Biochemist: The target is a phosphatase from Vibrio vulnificus: MNILFVCSRNKLRSPTGEAVFANSSDMEVRSAGISNDAQVPVSVEDVEWADVIFVMEQSQKSKLIKKFRGQINRQRIICLGIPDIYKYMDPELVEIFKRKVPQYL

The starting binder is a nanobody, numbered sequentially rather than by an antibody scheme: QVQLQESGGGLVQPGGSLRLSCAASGFTSSIARMRWYRQAPGEEREFVAFIFVDEPIINYADSVKGRFTISRDNGKNTLYLQMNSLKPEDTAVYFCVARVKYRGESWGQGTQVTVSS

Folding the sequences together gives this model.
């Protein structure tokens, strides 16, 4: 199962999600950002590769669907509702990912 | 567009050390993050270590934390994995992986590490 974590700039939230699930035995994980100035901007290749896309905020889901309308068909796009207030690998953020992500798998 | 070549694997006794290298070539300015994975025969790939190229952010798997150190040489586009206090369970093929802007991921061919008496 191919999982893509998406936040805005790909520096804090989405790389934490990637790190938390990096050693999940039935998953391949990536992270990216929907903003053009993201560290790794979401690409067409990422969207076509993904089975499940987790966004942090509803606005990111809307931007993703609008930008990649032609490539979205089978993918599940799920908003986790994680605000932009956490540093990379913040223990609270790690626990949020551990609790929320398995609910959708 | 990004090519990765691992080296430094080999046979070592338990408690020994090895230093793995991963040389990157091609469009290396597009590399955003680098990592090491490993895979033992009959097992799934296991994440080992992760480094951001432009940020001071590093992460390790719990199984290697305190024993392995990831680093890079910006001038040579080379990723390293210093492996200390090696155990038989560290035996695997070690892969270097680059997260490439706009292109997904590039994988090296792997280098064998064998920890055995």
């Amino acid at each position: 199962m191919n999982i893509l974590f998406v936040c805005s700039r790909n520096k804090l939230r989405s790389p934490t999600g990637e790190a938390v699930f990096a050693n999940s035995s039935d998953m391949e994980v990536r992270s990216a950002g929907i903003s053009n100035d993201a560290q790794v901007p979401v690409s067409v290749e990422d969207v076509e590769w993904a089975d499940v896309i987790f966004v942090m905020e509803q606005s990111q889901k809307s931007k993703l669907i609008k930008k990649f309308r032609g490539q979205i068909n089978r993918q599940r796009i799920i908003c986790l509702g994680i605000p932009d207030i956490y540093k990379y690998m913040d223990p609270e953020l790690v626990e949020i990912f551990k609790r929320k992500v398995p609910q959708y798998l | 567009q990004v090519q990765l070549q691992e080296s430094g694997g080999g046979l070592v006794q338990p408690g020994g050390s090895l230093r793995l290298s991963c040389a990157a070539s091609g469009f290396t300015s597009s590399i955003a993050r680098m990592r090491w994975y490993r895979q033992a025969p009959g097992e799934e790939r296991e994440f080992v270590a992760f480094i951001f190229v432009d940020e001071p952010i590093i992460n390790y798997a719990d199984s290697v934390k305190g024993r392995f150190t990831i680093s890079r040489d910006n001038g040579k586009n080379t990723l390293y994995l210093q492996m200390n206090s090696l155990k038989p369970e560290d035996t695997a093929v070690y892969f270097c992986v680059a997260r490439v802007k706009y292109r997904g991921e590039s994988w090296g061919q792997g280098t064998q590490v064998t920890v055995s008496s």

How does it sit?

Structural biologist: Every structure and outcome here is computed, not measured. In CDR1, the binder's Arg33 and Arg35 form salt bridges with target Glu18. In CDR2, Phe52 rests on target Pro15 and Gln39, and Glu55 pairs with target Lys11. In CDR3, Arg99 pairs with target Asp46, and Tyr102 lies against target Pro41. Framework Phe47 meets target Ala22 and Asn23. Each trial makes swaps in the binder and is compared with the best design so far, the parent sequence.

Biochemist: What happens with phenylalanine 52 to aspartate and glutamate 55 to arginine?

Structural biologist: The predicted effect is negative. The pair removes a ring from target Pro15 and Gln39 and puts a positive charge where an acid paired with target Lys11. Either could matter, but the variant has no reliable placement from which to read new contacts.

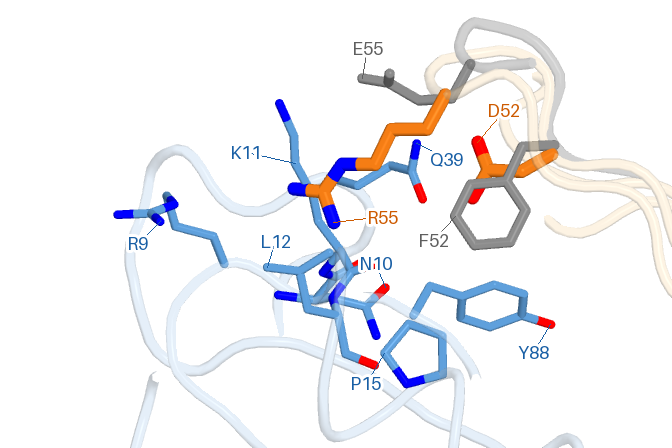
Phenylalanine 52 to aspartate and glutamate 55 to arginine, overlaid on the earlier pose near target Lys11, Pro15 and Gln39, with old side chains gray, new ones orange and target residues blue. Throughout, dashed lines are the polar contacts of just the one model drawn; the text goes by what most predictions agree on, which may be fewer bonds.

Biochemist: And asparagine 59 to glycine with tyrosine 102 to phenylalanine?

Structural biologist: The modelled interaction gets much weaker. Asn59 only grazes target Ala19, Tyr88 and Met89, and phenylalanine keeps the ring that meets target Pro41. The new pose is uncertain, and the old contacts don't explain so large a loss.

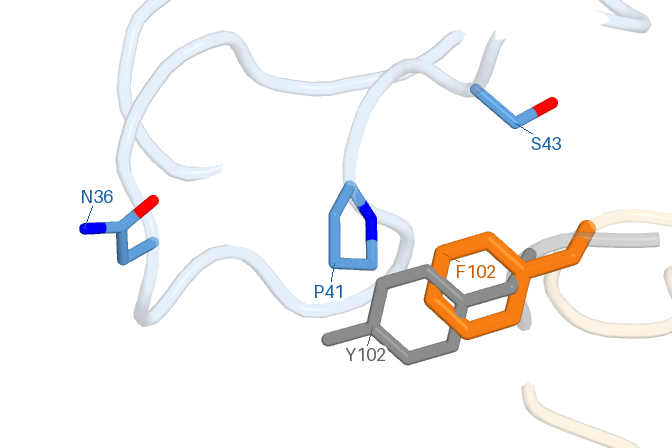
Tyrosine 102 to phenylalanine, near target Asn36, Pro41 and Ser43.

Biochemist: What about glutamate 55 to tyrosine and glycine 104 to lysine?

Structural biologist: The predicted effect is strongly negative, with no dependable pose. Tyrosine cannot keep the salt bridge to target Lys11, and lysine may crowd the spot where Gly104 skims target Arg30, Glu45 and Asp46.

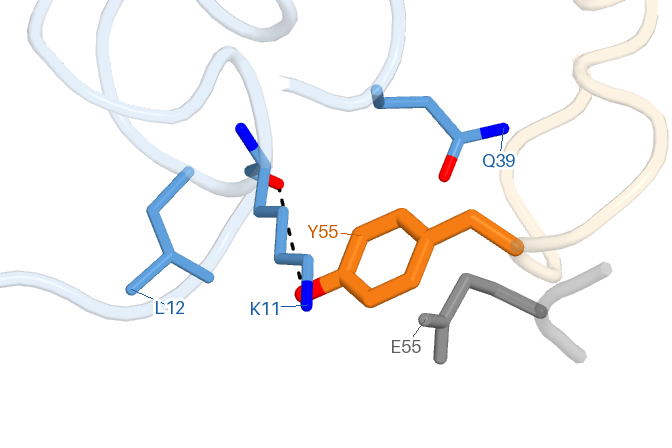
Glutamate 55 to tyrosine, near target Lys11, Leu12 and Gln39.

Biochemist: How do valine 100 to isoleucine and arginine 103 to glycine fare?

Structural biologist: The modelled interaction gets stronger, and this becomes the parent sequence. Ile100 just reaches target Val40, where valine made no lasting contact. Arg103 only brushed target Glu45, while Gly103 lightly meets Ser43, Glu45 and Asp46. Shedding the long side chain may let CDR3 settle closer, though the credit belongs to the pair.

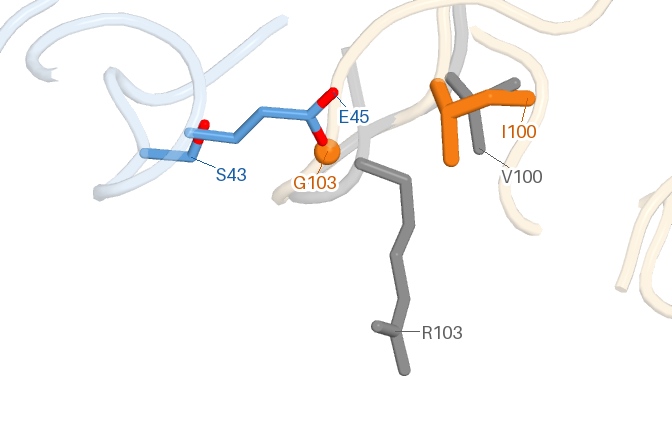
Valine 100 to isoleucine and arginine 103 to glycine, with target Ser43 and Glu45.

Biochemist: Next, phenylalanine 52 to glutamate and glutamate 105 to aspartate?

Structural biologist: Here the predicted effect is negative. Asp105 gains a salt bridge with target Arg30, but Glu52 leaves target Pro15 and hardly reaches Gln39. An acid probably makes a poor substitute for a ring against proline's nonpolar surface.

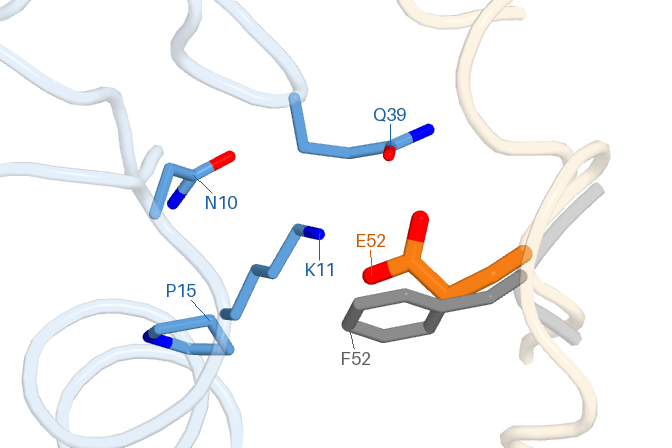
Phenylalanine 52 to glutamate, beside target Lys11, Pro15 and Gln39.

Biochemist: What comes of glycine 103 to tyrosine and glycine 104 to asparagine?

Structural biologist: A far weaker modelled interaction, without a trustworthy pose. In the parent sequence, the backbone of Gly104 hydrogen-bonds to target Glu45. Glycine permits close approaches and unusual backbone angles, which larger residues may prevent.

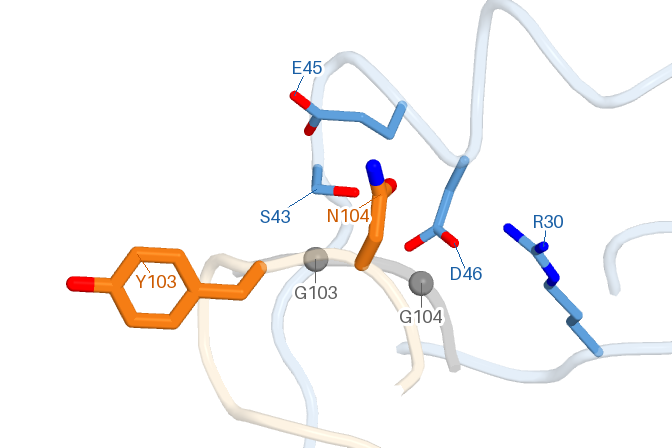
Glycine 103 to tyrosine and glycine 104 to asparagine, near target Ser43, Glu45 and Asp46.

Biochemist: And isoleucine 100 to glutamate with tyrosine 102 to phenylalanine?

Structural biologist: The predicted effect is sharply negative, and the placement is unresolved. Glutamate brings charge to a position bordering the target's nonpolar Val40. Phe102 has now appeared in two large losses, so the tyrosine hydroxyl may matter, but neither trial isolates it.

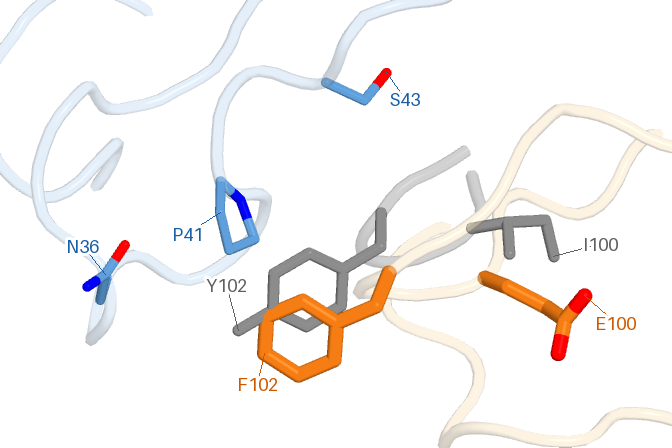
Isoleucine 100 to glutamate and tyrosine 102 to phenylalanine, near target Asn36, Pro41 and Ser43.

Biochemist: What about asparagine 59 to glycine with glycine 104 to proline?

Structural biologist: The modelled interaction gets considerably weaker, and no convincing pose emerges. Proline restricts the backbone and lacks an amide hydrogen, so it could disrupt the bond to target Glu45. Gly59 also gives up light contact with target Ala19 and Tyr88.

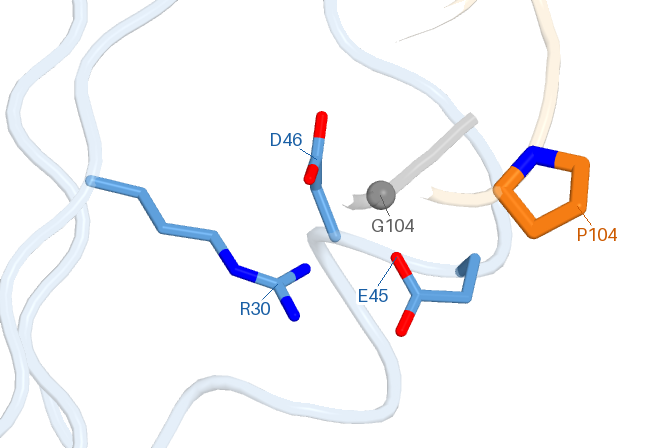
Glycine 104 to proline, near target Arg30, Glu45 and Asp46.

Biochemist: In CDR1, what do alanine 32 to glycine and arginine 33 to tyrosine do?

Structural biologist: Their predicted effect is positive, and both carry forward. Tyr33 trades arginine's salt bridge with target Glu18 for a hydrogen bond and loses the link to Asn10. It keeps a bond to the target's Ser31 backbone and adds packing against Glu18 and Val40, so a ring with a polar tip seems to suit this mixed surface. Gly32 loosens its contact with target Gln39. Elsewhere, the binder's Phe52, Asn59 and Lys101 settle against target Lys11, Tyr88 and Pro41, respectively.

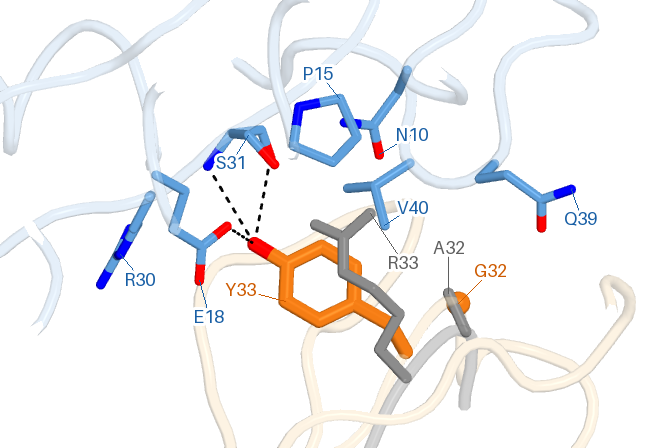
Alanine 32 to glycine and arginine 33 to tyrosine, with target Glu18, Ser31, Gln39 and Val40.

Biochemist: Then glutamate 55 to arginine and isoleucine 57 to threonine?

Structural biologist: The modelled interaction gets stronger, giving a new parent sequence. Arg55 lies along target Lys11 despite their like charges, so the old salt bridge looks dispensable. Thr57 keeps isoleucine's contact with target Tyr88. Phe52 slips off Lys11, while Asp54 and the Gly32 backbone gain hydrogen bonds to target Gln39. Arg55's earlier loss may therefore owe more to its partner, Asp52.

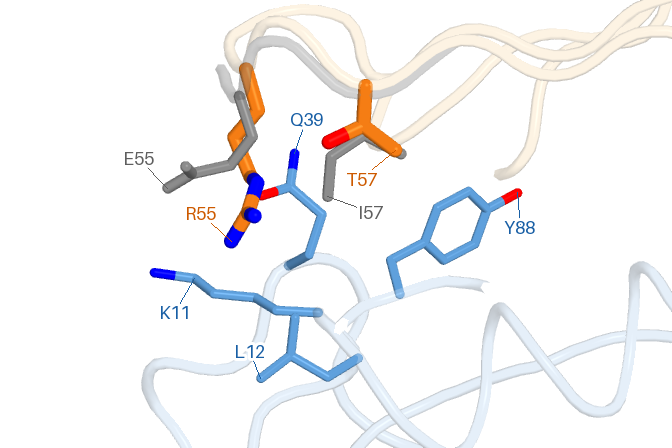
Glutamate 55 to arginine and isoleucine 57 to threonine, with target Lys11, Gln39 and Tyr88.

Biochemist: How about glycine 32 to tyrosine and tyrosine 33 to phenylalanine?

Structural biologist: The predicted effect is heavily negative, with the pose left in doubt. Phe33 lacks the hydroxyl for hydrogen bonding to target Glu18 and Ser31. Tyr32 adds bulk where the glycine backbone bonds to target Gln39. Either change could be responsible.

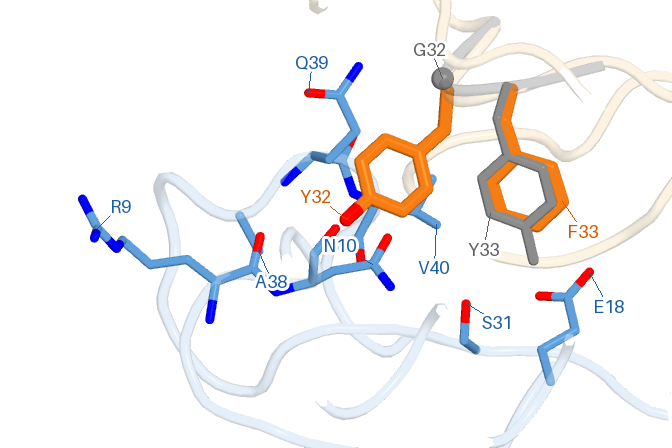
Glycine 32 to tyrosine and tyrosine 33 to phenylalanine, overlaid on the earlier pose near target Glu18, Ser31 and Gln39.

Biochemist: And aspartate 54 to glutamine with arginine 55 to leucine?

Structural biologist: The predicted effect is positive, so both join the parent sequence. Leu55 nestles against target Lys11 and Gln39, presumably using their hydrocarbon stems without arginine's repulsion. That may outweigh the hydrogen bonds to Gln39 lost from position 54 and the Gly32 backbone. Gln54 makes only glancing contact there.

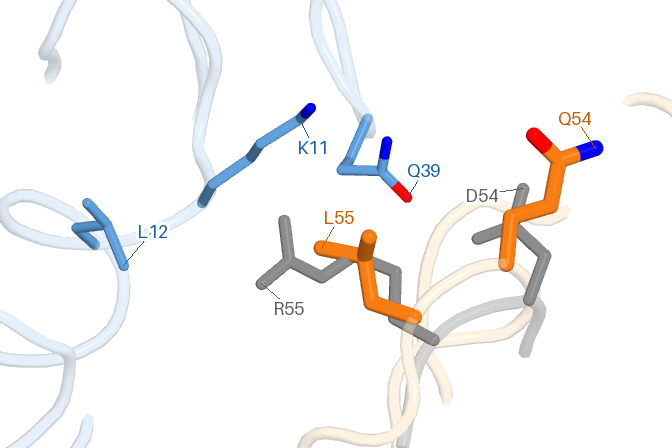
Aspartate 54 to glutamine and arginine 55 to leucine, with target Lys11, Leu12 and Gln39.

Biochemist: What follows from arginine 35 to tyrosine and arginine 99 to phenylalanine?

Structural biologist: The modelled interaction gets much weaker, and the binder finds no settled position. Arg35 pairs with target Glu18 and bonds to the Val29 backbone, while Arg99 pairs with target Asp46 and bonds to the Ser31 backbone. Neutral rings cannot replace those salt bridges, which likely explains the loss.

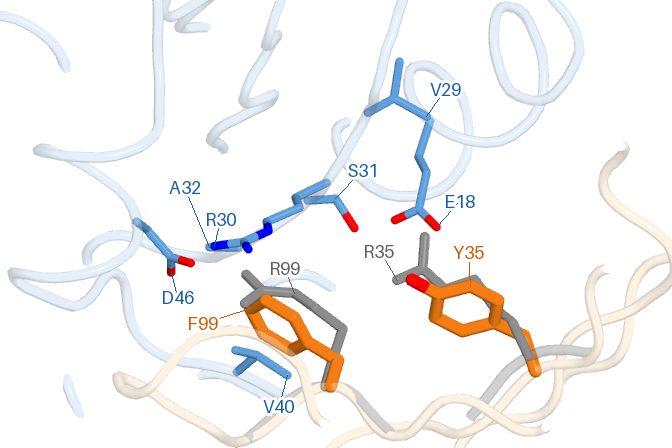
Arginine 35 to tyrosine and arginine 99 to phenylalanine, overlaid on the earlier pose near target Glu18, Val29, Ser31 and Asp46.

Biochemist: What about phenylalanine 52 to tyrosine and isoleucine 58 to leucine?

Structural biologist: The predicted effect is markedly negative. Tyr52 stays on target Pro15 and Gln39 and even adds a hydrogen bond to the Asn10 backbone, while position 58 still just grazes target Tyr88. However, Tyr33 loses a bond to target Ser31, Arg35 its bond to Val29, and Glu105 its packing on Arg30. The new bond may come at the price of shifting the whole binder.

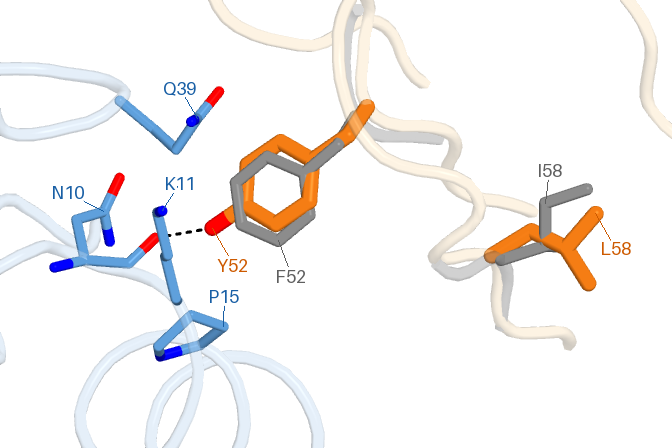
Phenylalanine 52 to tyrosine and isoleucine 58 to leucine, with target Asn10, Pro15 and Gln39.

Biochemist: And asparagine 59 to isoleucine with lysine 101 to tyrosine?

Structural biologist: They make the modelled interaction far weaker. Asn59 rests on target Tyr88 and Lys101 on target Pro41. The branched and aromatic replacements may fit poorly, but with no credible pose the cause stays open.

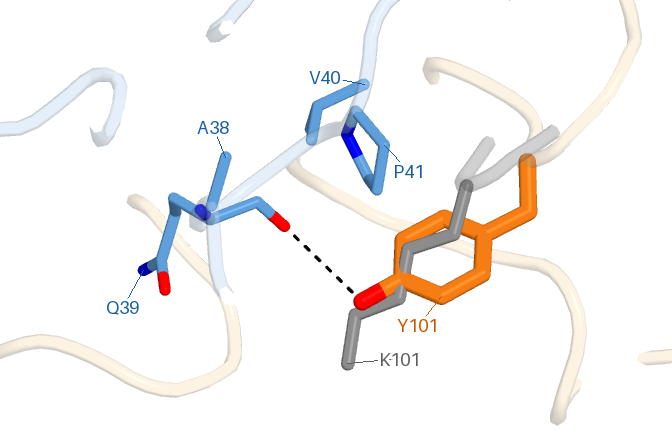
Lysine 101 to tyrosine, near target Gln39, Val40 and Pro41.

Biochemist: What happens with tyrosine 33 to arginine and threonine 57 to isoleucine?

Structural biologist: Restoring those starting residues has a large negative predicted effect. Arg33 regains its salt bridge with target Glu18 and its bond to Asn10, but loses the ring's packing on Glu18 and Val40. Ile57 stays against target Tyr88, joined by Phe50, and Gly32 bonds to target Gln39 again. Meanwhile, Arg35 loses its bond to target Val29 and Glu105 its salt bridge with Arg30. This supports tyrosine at 33, without separating it from threonine at 57.

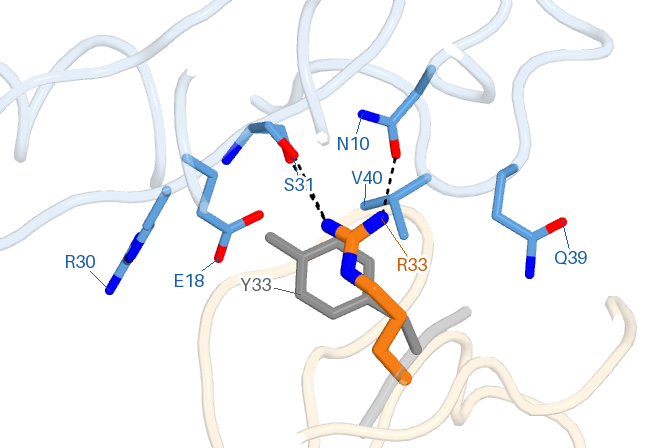
Tyrosine 33 to arginine, with target Asn10, Glu18, Ser31 and Val40.

Biochemist: How do leucine 55 to valine and isoleucine 58 to valine compare?

Structural biologist: The modelled interaction gets weaker. Val55 loses target Lys11 and scarcely meets Gln39, while position 58 remains marginal to target Tyr88. Valine is probably too short to cover what leucine covers.

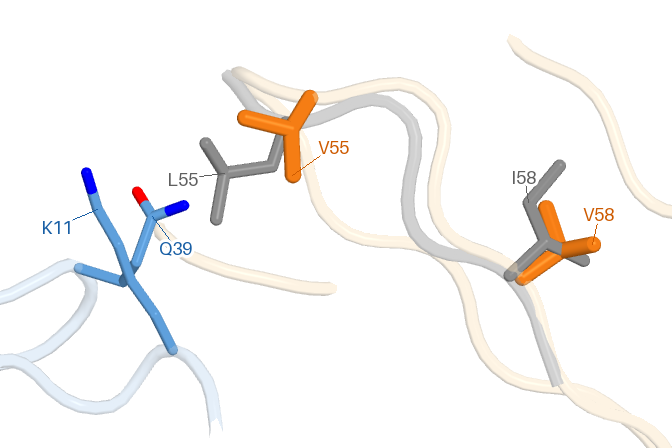
Leucine 55 to valine and isoleucine 58 to valine, with target Lys11 and Gln39.

Biochemist: And threonine 57 to leucine with tyrosine 102 to lysine?

Structural biologist: The predicted effect is strongly negative. Leu57 reaches target Lys11 and Pro15 as well as Tyr88, and Phe50 and Phe52 also gain packing. But Lys102 leaves target Pro41 and merely brushes Ser43, Tyr33 loses a bond to target Ser31, and framework Glu44 comes off target Ser25. Extra contact around CDR2 apparently cannot offset those losses.

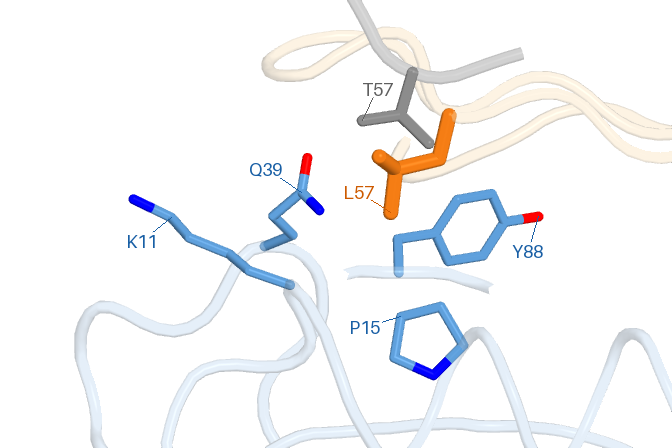
Threonine 57 to leucine, with target Lys11, Pro15 and Tyr88.

Biochemist: What about lysine 101 to tryptophan and tyrosine 102 to isoleucine?

Structural biologist: The modelled interaction gets much weaker, with no reliable pose. Both original residues lie against target Pro41. The replacements offer plenty of nonpolar surface, so shape or polar tips may matter more than hydrophobicity.

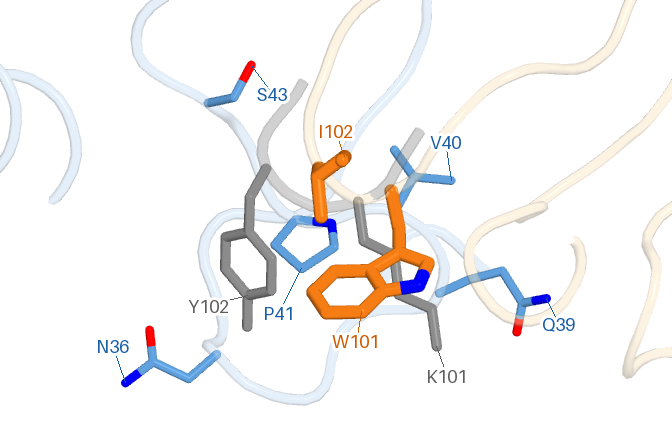
Lysine 101 to tryptophan and tyrosine 102 to isoleucine, near target Val40, Pro41 and Ser43.

Biochemist: Which design comes out best overall?

Structural biologist: The one carrying Gly32, Tyr33, Gln54, Leu55, Thr57, Ile100 and Gly103. Its modelled interaction is far stronger than the starting design's, and its interface is predicted with confidence. Its sequence is: QVQLQESGGGLVQPGGSLRLSCAASGFTSSIGYMRWYRQAPGEEREFVAFIFVQLPTINYADSVKGRFTISRDNGKNTLYLQMNSLKPEDTAVYFCVARIKYGGESWGQGTQVTVSS

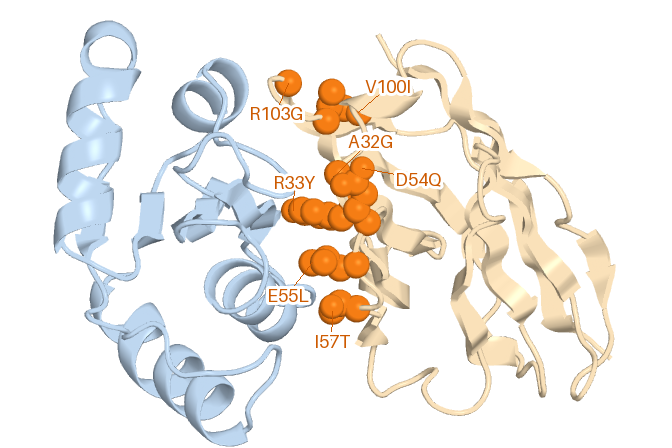
The final complex, with the target pale blue, the binder pale orange and side chains that differ from the start as orange spheres.

Biochemist: So what does this target want from a binder?

Structural biologist: The predictions favor Tyr33 packing and hydrogen bonding among target Glu18, Ser31 and Val40, with Arg35 and Arg99 paired to target Glu18 and Asp46. In CDR2, they favor Phe52 over target Pro15, leucine's nonpolar reach at 55 toward target Lys11 and Gln39, and the small, polar Thr57 and Asn59 against target Tyr88. In CDR3, they favor Lys101 and Tyr102 on target Pro41, glycines at 103 and 104 whose backbones bond to target Ser43 and Glu45, and an acid at 105 beside target Arg30.

They argue against acids or tyrosine at 52, a shorter side chain at 55, bulk at those glycines, and replacing Tyr102 or the two arginines. The swaps all come in pairs, so each preference is an inference, and an added salt bridge or hydrogen bond does not by itself mean stronger predicted binding.